The target is a peptidyl-prolyl cis-trans isomerase from Cytophagales, an enzyme that speeds rotation about peptide bonds preceding proline. The site is mostly loops, with contributions from strands and helices, and the binder is a nanobody, numbered sequentially along its chain.

Target sequence: MSSTCSPEKDQVVTLTTKFGNMKLILFDDTPLHKENFIKLVENGTYDGTIFHRVIKGFMIQGGDPFTKDPSKDPREYGTGGPGYTIPAEIKDNHPHRKGAVAAARLGDGMNPKRESSGSQFYIVEKDNGANHLDGQYTVFGQIIDGFDVIDSVAAQKTQYPDRPVEKIVVNFKVEQISKEKITEEYGYNYPEVKEEEKK

Starting nanobody: QVQLQESGGGLVQAGGSLRLSCAASGRTLIYYEMGWFRQAPGTEREFVAAINGVSGTTYYADSVKGRFTISIDKAKNTVYLQMNSLKPEDTAVYYCAARNLLDEGNNYLYWGQGTQVTVSS

Predicted complex (target, then binder):
Amino acid sequence: MSSTCSPEKDQVVTLTTKFGNMKLILFDDTPLHKENFIKLVENGTYDGTIFHRVIKGFMIQGGDPFTKDPSKDPREYGTGGPGYTIPAEIKDNHPHRKGAVAAARLGDGMNPKRESSGSQFYIVEKDNGANHLDGQYTVFGQIIDGFDVIDSVAAQKTQYPDRPVEKIVVNFKVEQISKEKITEEYGYNYPEVKEEEKK
Amino acid sequence: QVQLQESGGGLVQAGGSLRLSCAASGRTLIYYEMGWFRQAPGTEREFVAAINGVSGTTYYADSVKGRFTISIDKAKNTVYLQMNSLKPEDTAVYYCAARNLLDEGNNYLYWGQGTQVTVSS
């Protein structure tokens, strides 16, 4: 449908790796995380970062700007960010299913409010999900295409601390796509918006 | 929160063996990466071995590869360090440590009190 009979649009982020592309959407009910993720894609913060930590049967983790900084020693990977945190947006309706996109954070001892890293994120690789994390980390998005790329990244040979021996560079692109097309192309189902009944 | 308690240290002759244990309480080990670290007097604490509680993947410092083995007993919620072919340079206080698998960075935030290993020549 080419007319404006009110299709809502959403942002689709494409992550490009040497193993192929992944596509994700970001949830509207986690607006602080959604807005921040898109900002970091668009301002170039995420481009050229790596998946610096991968654990087969669990998740892949990236989004640390230190990983593309030539002045940083690889022992510092995983300690970087944009200089701020994001208040938690932990929702009961966003479990850690396979392909869930969630924010890394400091542990509870230093971070009792469970605020998120301003940049670091992980993607759940475990087929049955990582439900032990539910209620503890903000899940703010979902992979909708390229699930096999998650598995390929997670399967790479690692060195301590779970860092791929060969760097896995990630580039990011955002585009606006109608929700109807996203559902049609990728099978993602948006929550229904109930209309007020007319008298 | 996880709490860690090491045991199994002691005095042993060079060429001998020792098994360290680290009992965890408060949380199951499958939520953590578990590590062994050691520190001799006047030196910085150094990495010895690590095991990922989810994947079972193990990592070793070059100085201990082939001699030390890290393992987990999930039923006892305990991590072990089997130390074989011990050398005097292995003398140190050995610490068990844990980090959440999804914590930002690689910081081990939970530490045991340490157990002394002394290898005499």

All structures and outcomes here are computed, and no affinity has been measured. Each candidate edits the incumbent, the best design so far, and is compared with it. Edited residues are always the binder's.

## Candidate 1

With V54R+T57Y+Y59D, is binding tightened or loosened?

Prediction: Greatly loosened, by the look of it. In the incumbent's CDR2, V54 rests on target F58, T57 grazes target T158, and Y59 hydrogen-bonds to target T158 and D162. The candidate has no reliable pose. Trading that tyrosine for an acid near target D162 may hurt, but the edits cannot be separated.

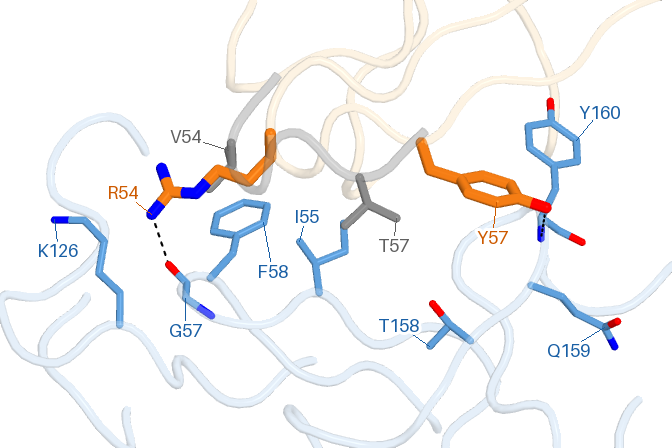
V54R and T57Y near target F58 and T158, with old side chains gray, new ones orange and target residues blue. These views use one predicted model apiece and draw its polar contacts as dashes; the text goes by what most predictions agree on, which may be fewer bonds.

## Candidate 2

Does Y31H+S55R+D103R+G105N improve binding, or is it a liability?

Prediction: It's a major liability. Binder Y31 in CDR1 lies against target H132, S55 in CDR2 and D103 in CDR3 make glancing contact, and G105 pairs backbones with target G78. The edited complex is too uncertain to interpret, though both new arginines could meet repulsion from nearby basic target residues.

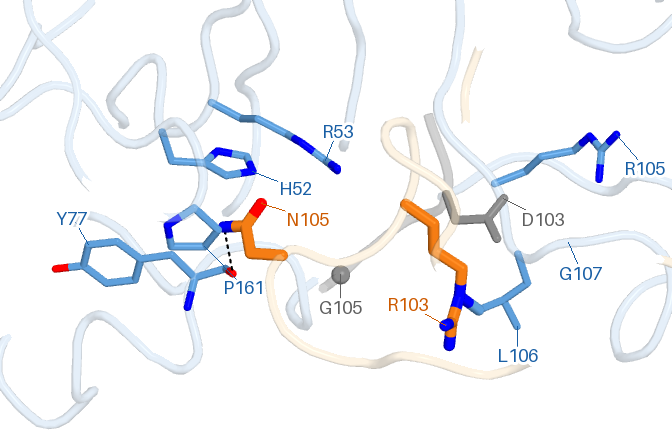
D103R and G105N near target R53, R105 and G107.

## Candidate 3

Is binding worse or better with V54F?

Prediction: Worse. Valine contacts target F58, whereas phenylalanine yields no dependable pose. Both are hydrophobic, so the ring may simply be too large.

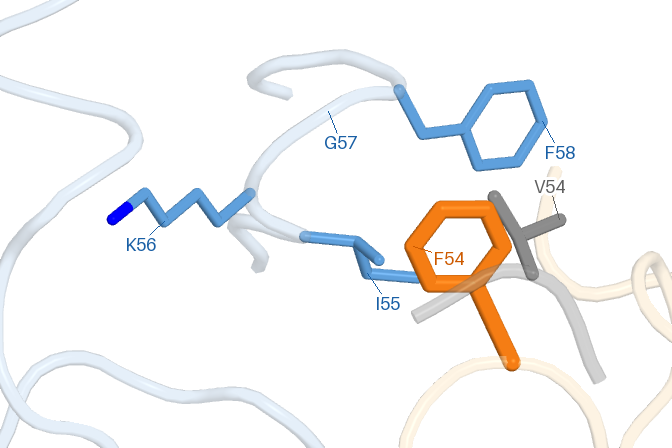
V54F beside target I55 and F58.

## Candidate 4

With A50I+N52Y+E104S+N106V, is binding tightened or loosened?

Prediction: Much loosened, it seems. In CDR2, A50 touches target Y160 and N52 hydrogen-bonds to target D162. In CDR3, E104 and N106 bond to the backbones of target R105 and Y77. No convincing pose remains, and crowding or lost polar contacts could be responsible.

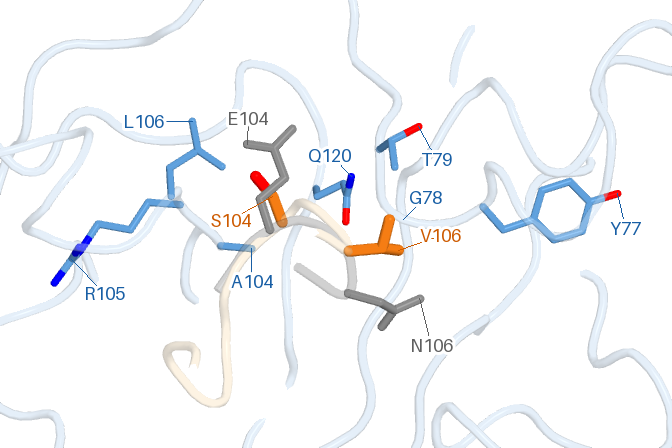
E104S and N106V near target Y77, R105 and L106.

## Candidate 5

Does E33M improve binding, or is it a liability?

Prediction: It improves binding greatly. Glutamate in CDR1 puts a negative charge near target D162. Neutral methionine only brushes target P161 and D162, so relief of repulsion is the likely benefit. Binder G105 and N106 also gain hydrogen bonds to target R53. This becomes the incumbent.

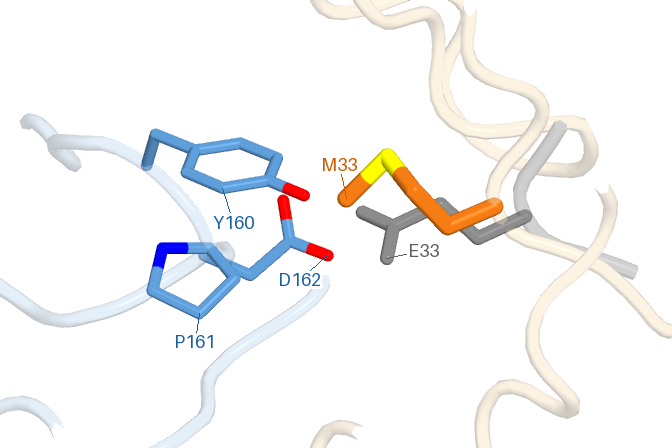
E33M beside target P161 and D162.

## Candidate 6

Is binding worse or better with E104M?

Prediction: Neither; about unchanged. Methionine keeps the backbone pairing with target R105 and extends its packing to target A104, S117 and Q120. Binder L101 and L102 lose some hydrophobic contacts, perhaps offsetting that. The incumbent stays.

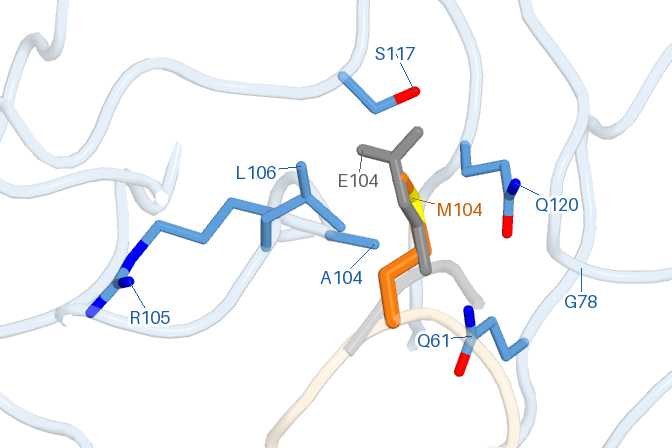
E104M among target A104, R105, S117 and Q120.

## Candidate 7

With L102S, is binding tightened or loosened?

Prediction: Seemingly neither. This CDR3 leucine nestles among target F58, M59, Y122, L133 and Y137. Serine keeps only the Y137 contact, adding a hydrogen bond through its backbone, while binder G105 and N106 release target R53. Filling this hydrophobic patch appears optional. The edit is not kept.

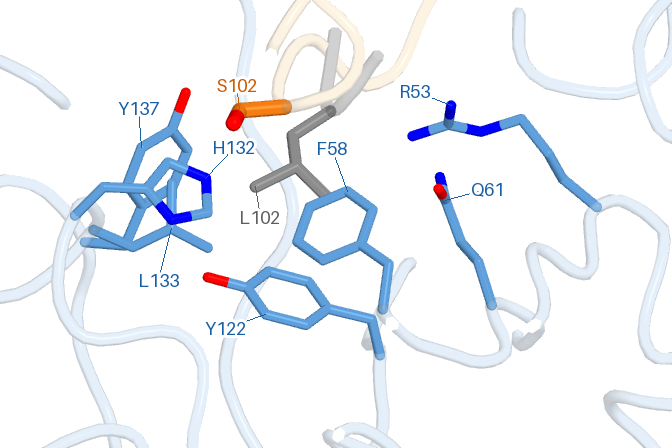
L102S near target F58, L133 and Y137.

## Candidate 8

Does D103L improve binding, or is it a liability?

Prediction: It's a liability. Aspartate bonds to the backbone of target G107, and its own backbone to target R53. Leucine only leans on target L106 and G107, and binder G105 and N106 again release target R53. Lost polar contacts may contribute, though the latter loss was tolerated with L102S.

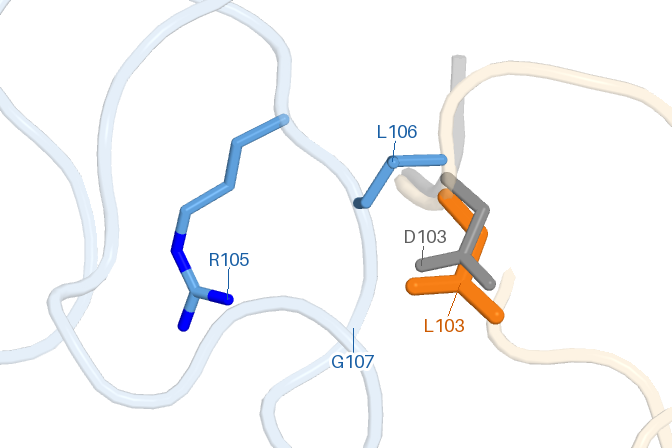
D103L beside target L106 and G107.

## Candidate 9

Is binding worse or better with R27P+R99I+E104D?

Prediction: Worse. Proline in CDR1 forfeits a hydrogen bond to target Q136, and the shorter D104 loses the backbone pairing with target R105. Isoleucine in CDR3 removes a positive charge near target R53, but any relief is apparently outweighed.

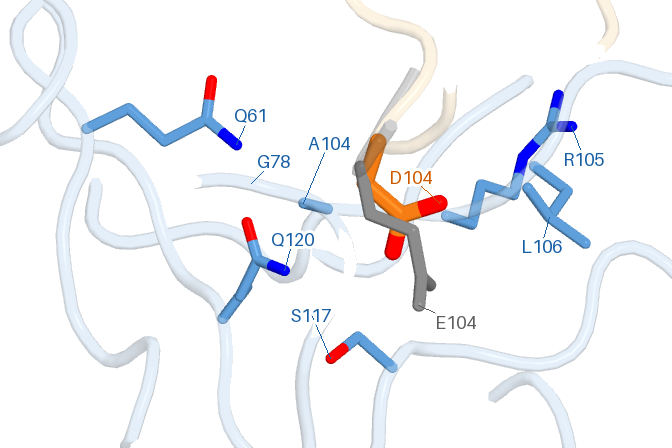
E104D near target R105 and L106.

## Candidate 10

With A50V+Y59S+E104H, is binding tightened or loosened?

Prediction: Sharply loosened, by the look of it. Binder A50 and Y59 both contact target Y160, and E104 lies along target R105 and L106. The new pose is unreliable. Serine cannot match tyrosine's reach, a plausible but untested explanation.

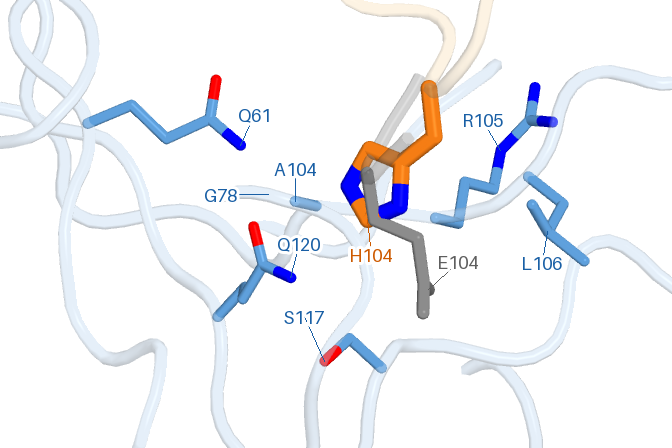
E104H near target R105, L106 and Q120.

## Candidate 11

Does R27K+N52P+S55F+R99L improve binding, or is it a liability?

Prediction: It's a severe liability, with no credible pose. Proline cannot reproduce N52's hydrogen bond to target D162, and phenylalanine adds bulk near target I55 and K56. The effects of replacing R27 by target Q136 and R99 by target R53 are unresolved.

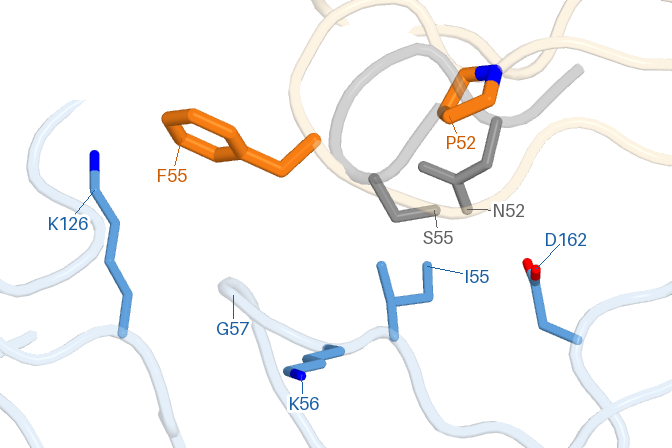
S55F and N52P near target I55, K56 and D162.

## Candidate 12

Is binding worse or better with T57N+L102S+E104M?

Prediction: Better. Asparagine turns a faint contact with target T158 into a hydrogen bond. S102 bonds to target Y137 and M104 packs broadly, as before, although binder D103 and G105 lose backbone bonds. L102S and E104M are each neutral alone, so the gain may come from T57N or from the combination. All three enter the incumbent.

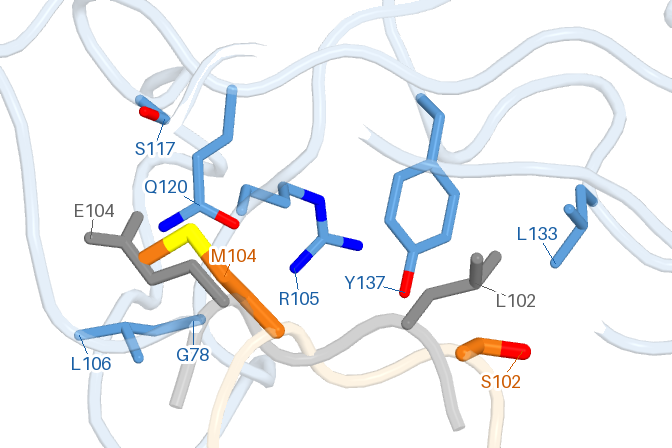
E104M and L102S near target R105, Q120 and Y137.

## Candidate 13

With V54Y+S55F+L101W, is binding tightened or loosened?

Prediction: Greatly loosened, it appears. Binder V54, S55 and L101 all border target I55, and L101's backbone bonds to target R53. With aromatic replacements no trustworthy pose emerges, suggesting overcrowding.

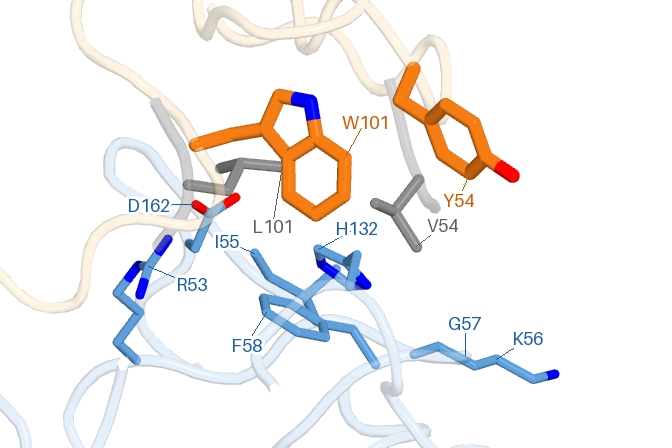
L101W and V54Y near target R53, I55 and F58.

## Candidate 14

Does S55Y improve binding, or is it a liability?

Prediction: It's a major liability. Serine skims target I55 and K56, while tyrosine presses on K56 and binder Y31 gains contact with target F58. These added contacts do not explain the loss, though bulk may strain CDR2.

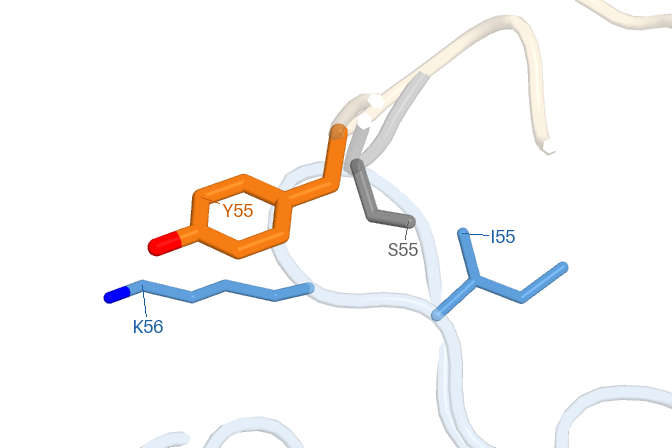
S55Y beside target I55 and K56.

## Candidate 15

Is binding worse or better with A50V+S55L+M104H?

Prediction: Far worse, and the pose is uncertain. The edits enlarge small residues by target Y160 and K56 and replace the flexible methionine along target R105. The result fits a preference for a small residue at binder position 55 without isolating it.

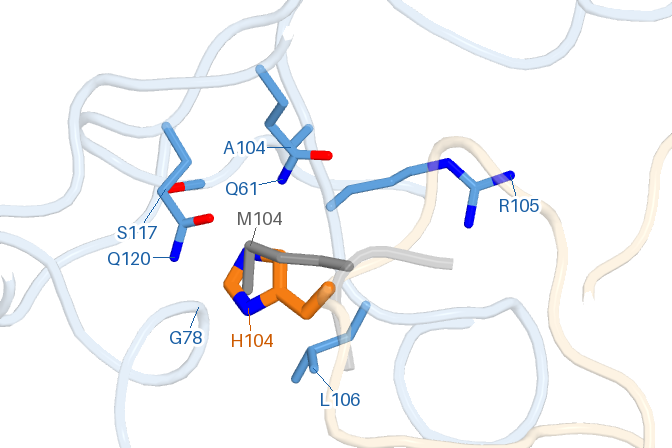
M104H near target R105, S117 and Q120.

## Candidate 16

With G53S, is binding tightened or loosened?

Prediction: Seemingly neither. This CDR2 position makes no lasting target contact as glycine or serine. Binder Y31 picks up target F58 without evident benefit, and the incumbent stays.

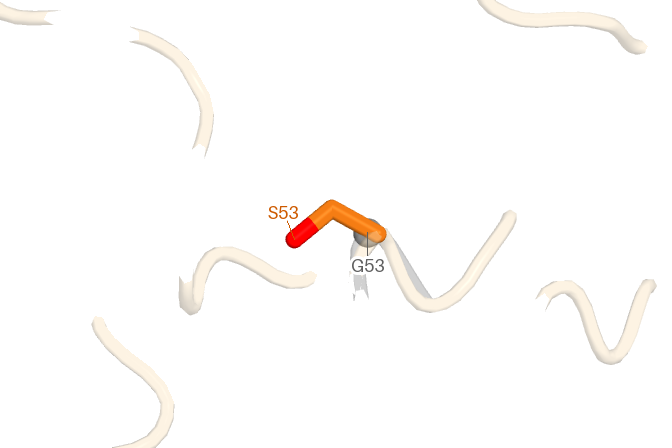
G53S, with no target residue close enough to draw.

## Candidate 17

Does N107D improve binding, or is it a liability?

Prediction: Neither; it's neutral. Neither side chain at this CDR3 position steadily engages the target, which probably makes the new charge harmless. The edit is not kept.

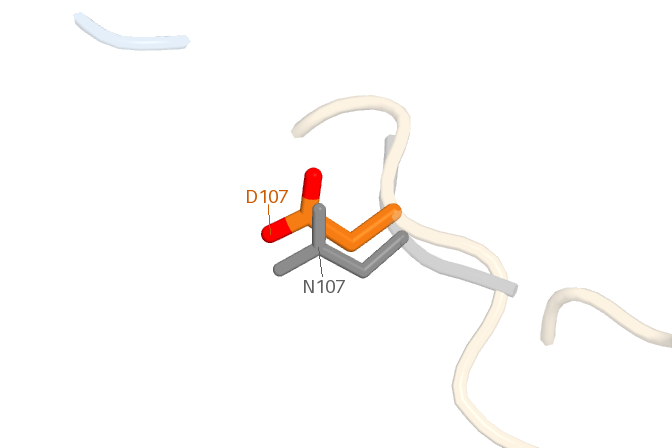
N107D, with no target residue near enough to show.

## Candidate 18

Is binding worse or better with M34I+N100D+D103Y+L109Q?

Prediction: Better. D103 has only faint contacts in this incumbent, and tyrosine settles against target G107. Position 34 in CDR1 and positions 100 and 109 in CDR3 stay clear of the target but could shape the loops. Binder M33 now packs against target P161, while G105 and N106 bond to the backbones of target G78 and R75. No single edit can be credited, and all are kept.

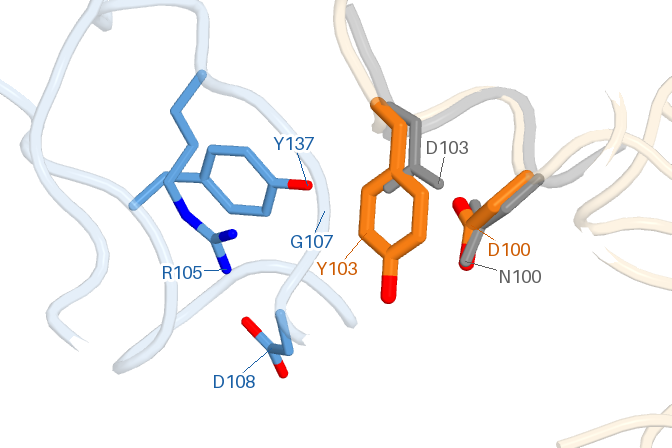
D103Y and N100D, with target R105, G107 and Y137.

## What the target wants

The best design carries E33M+M34I+T57N+N100D+L102S+D103Y+E104M+L109Q. It is predicted to bind far better than the start, with a confidently modelled interface.

Final nanobody: QVQLQESGGGLVQAGGSLRLSCAASGRTLIYYMIGWFRQAPGTEREFVAAINGVSGNTYYADSVKGRFTISIDKAKNTVYLQMNSLKPEDTAVYYCAARDLSYMGNNYQYWGQGTQVTVSS

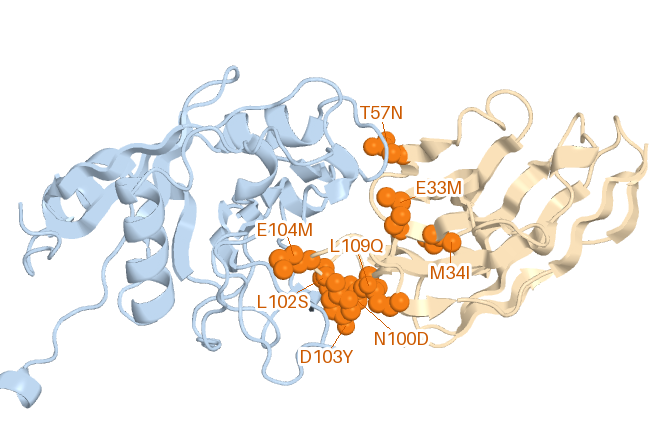
The final complex, with the target pale blue, the binder pale orange and side chains that differ from the start as orange spheres.

Along the target's T158 to D162 loop, the predictions favor neutral methionine over glutamate at binder position 33, the only edit that helps alone. The best design surrounds target Y160 with binder F47, A50, Y59 and Y108, and offers hydrogen bonds to that loop from N52, N57, Y59 and Y108.

Binder CDR3 holds on largely through hydrogen bonds involving backbone atoms, at positions 101, 102, 104, 105 and 106. Leucine or serine suits 102, and a long, flexible glutamate or methionine suits 104. At 103, leucine is disfavored while tyrosine appears in an improved combination, so no simple rule emerges.

Near target I55 to F58, the predictions favor compact valine and serine at binder positions 54 and 55. They argue against bulk there and against an acid at position 33 facing target D162. Replacing A50, N52 or Y59 also looks risky, though that evidence comes only from combined edits.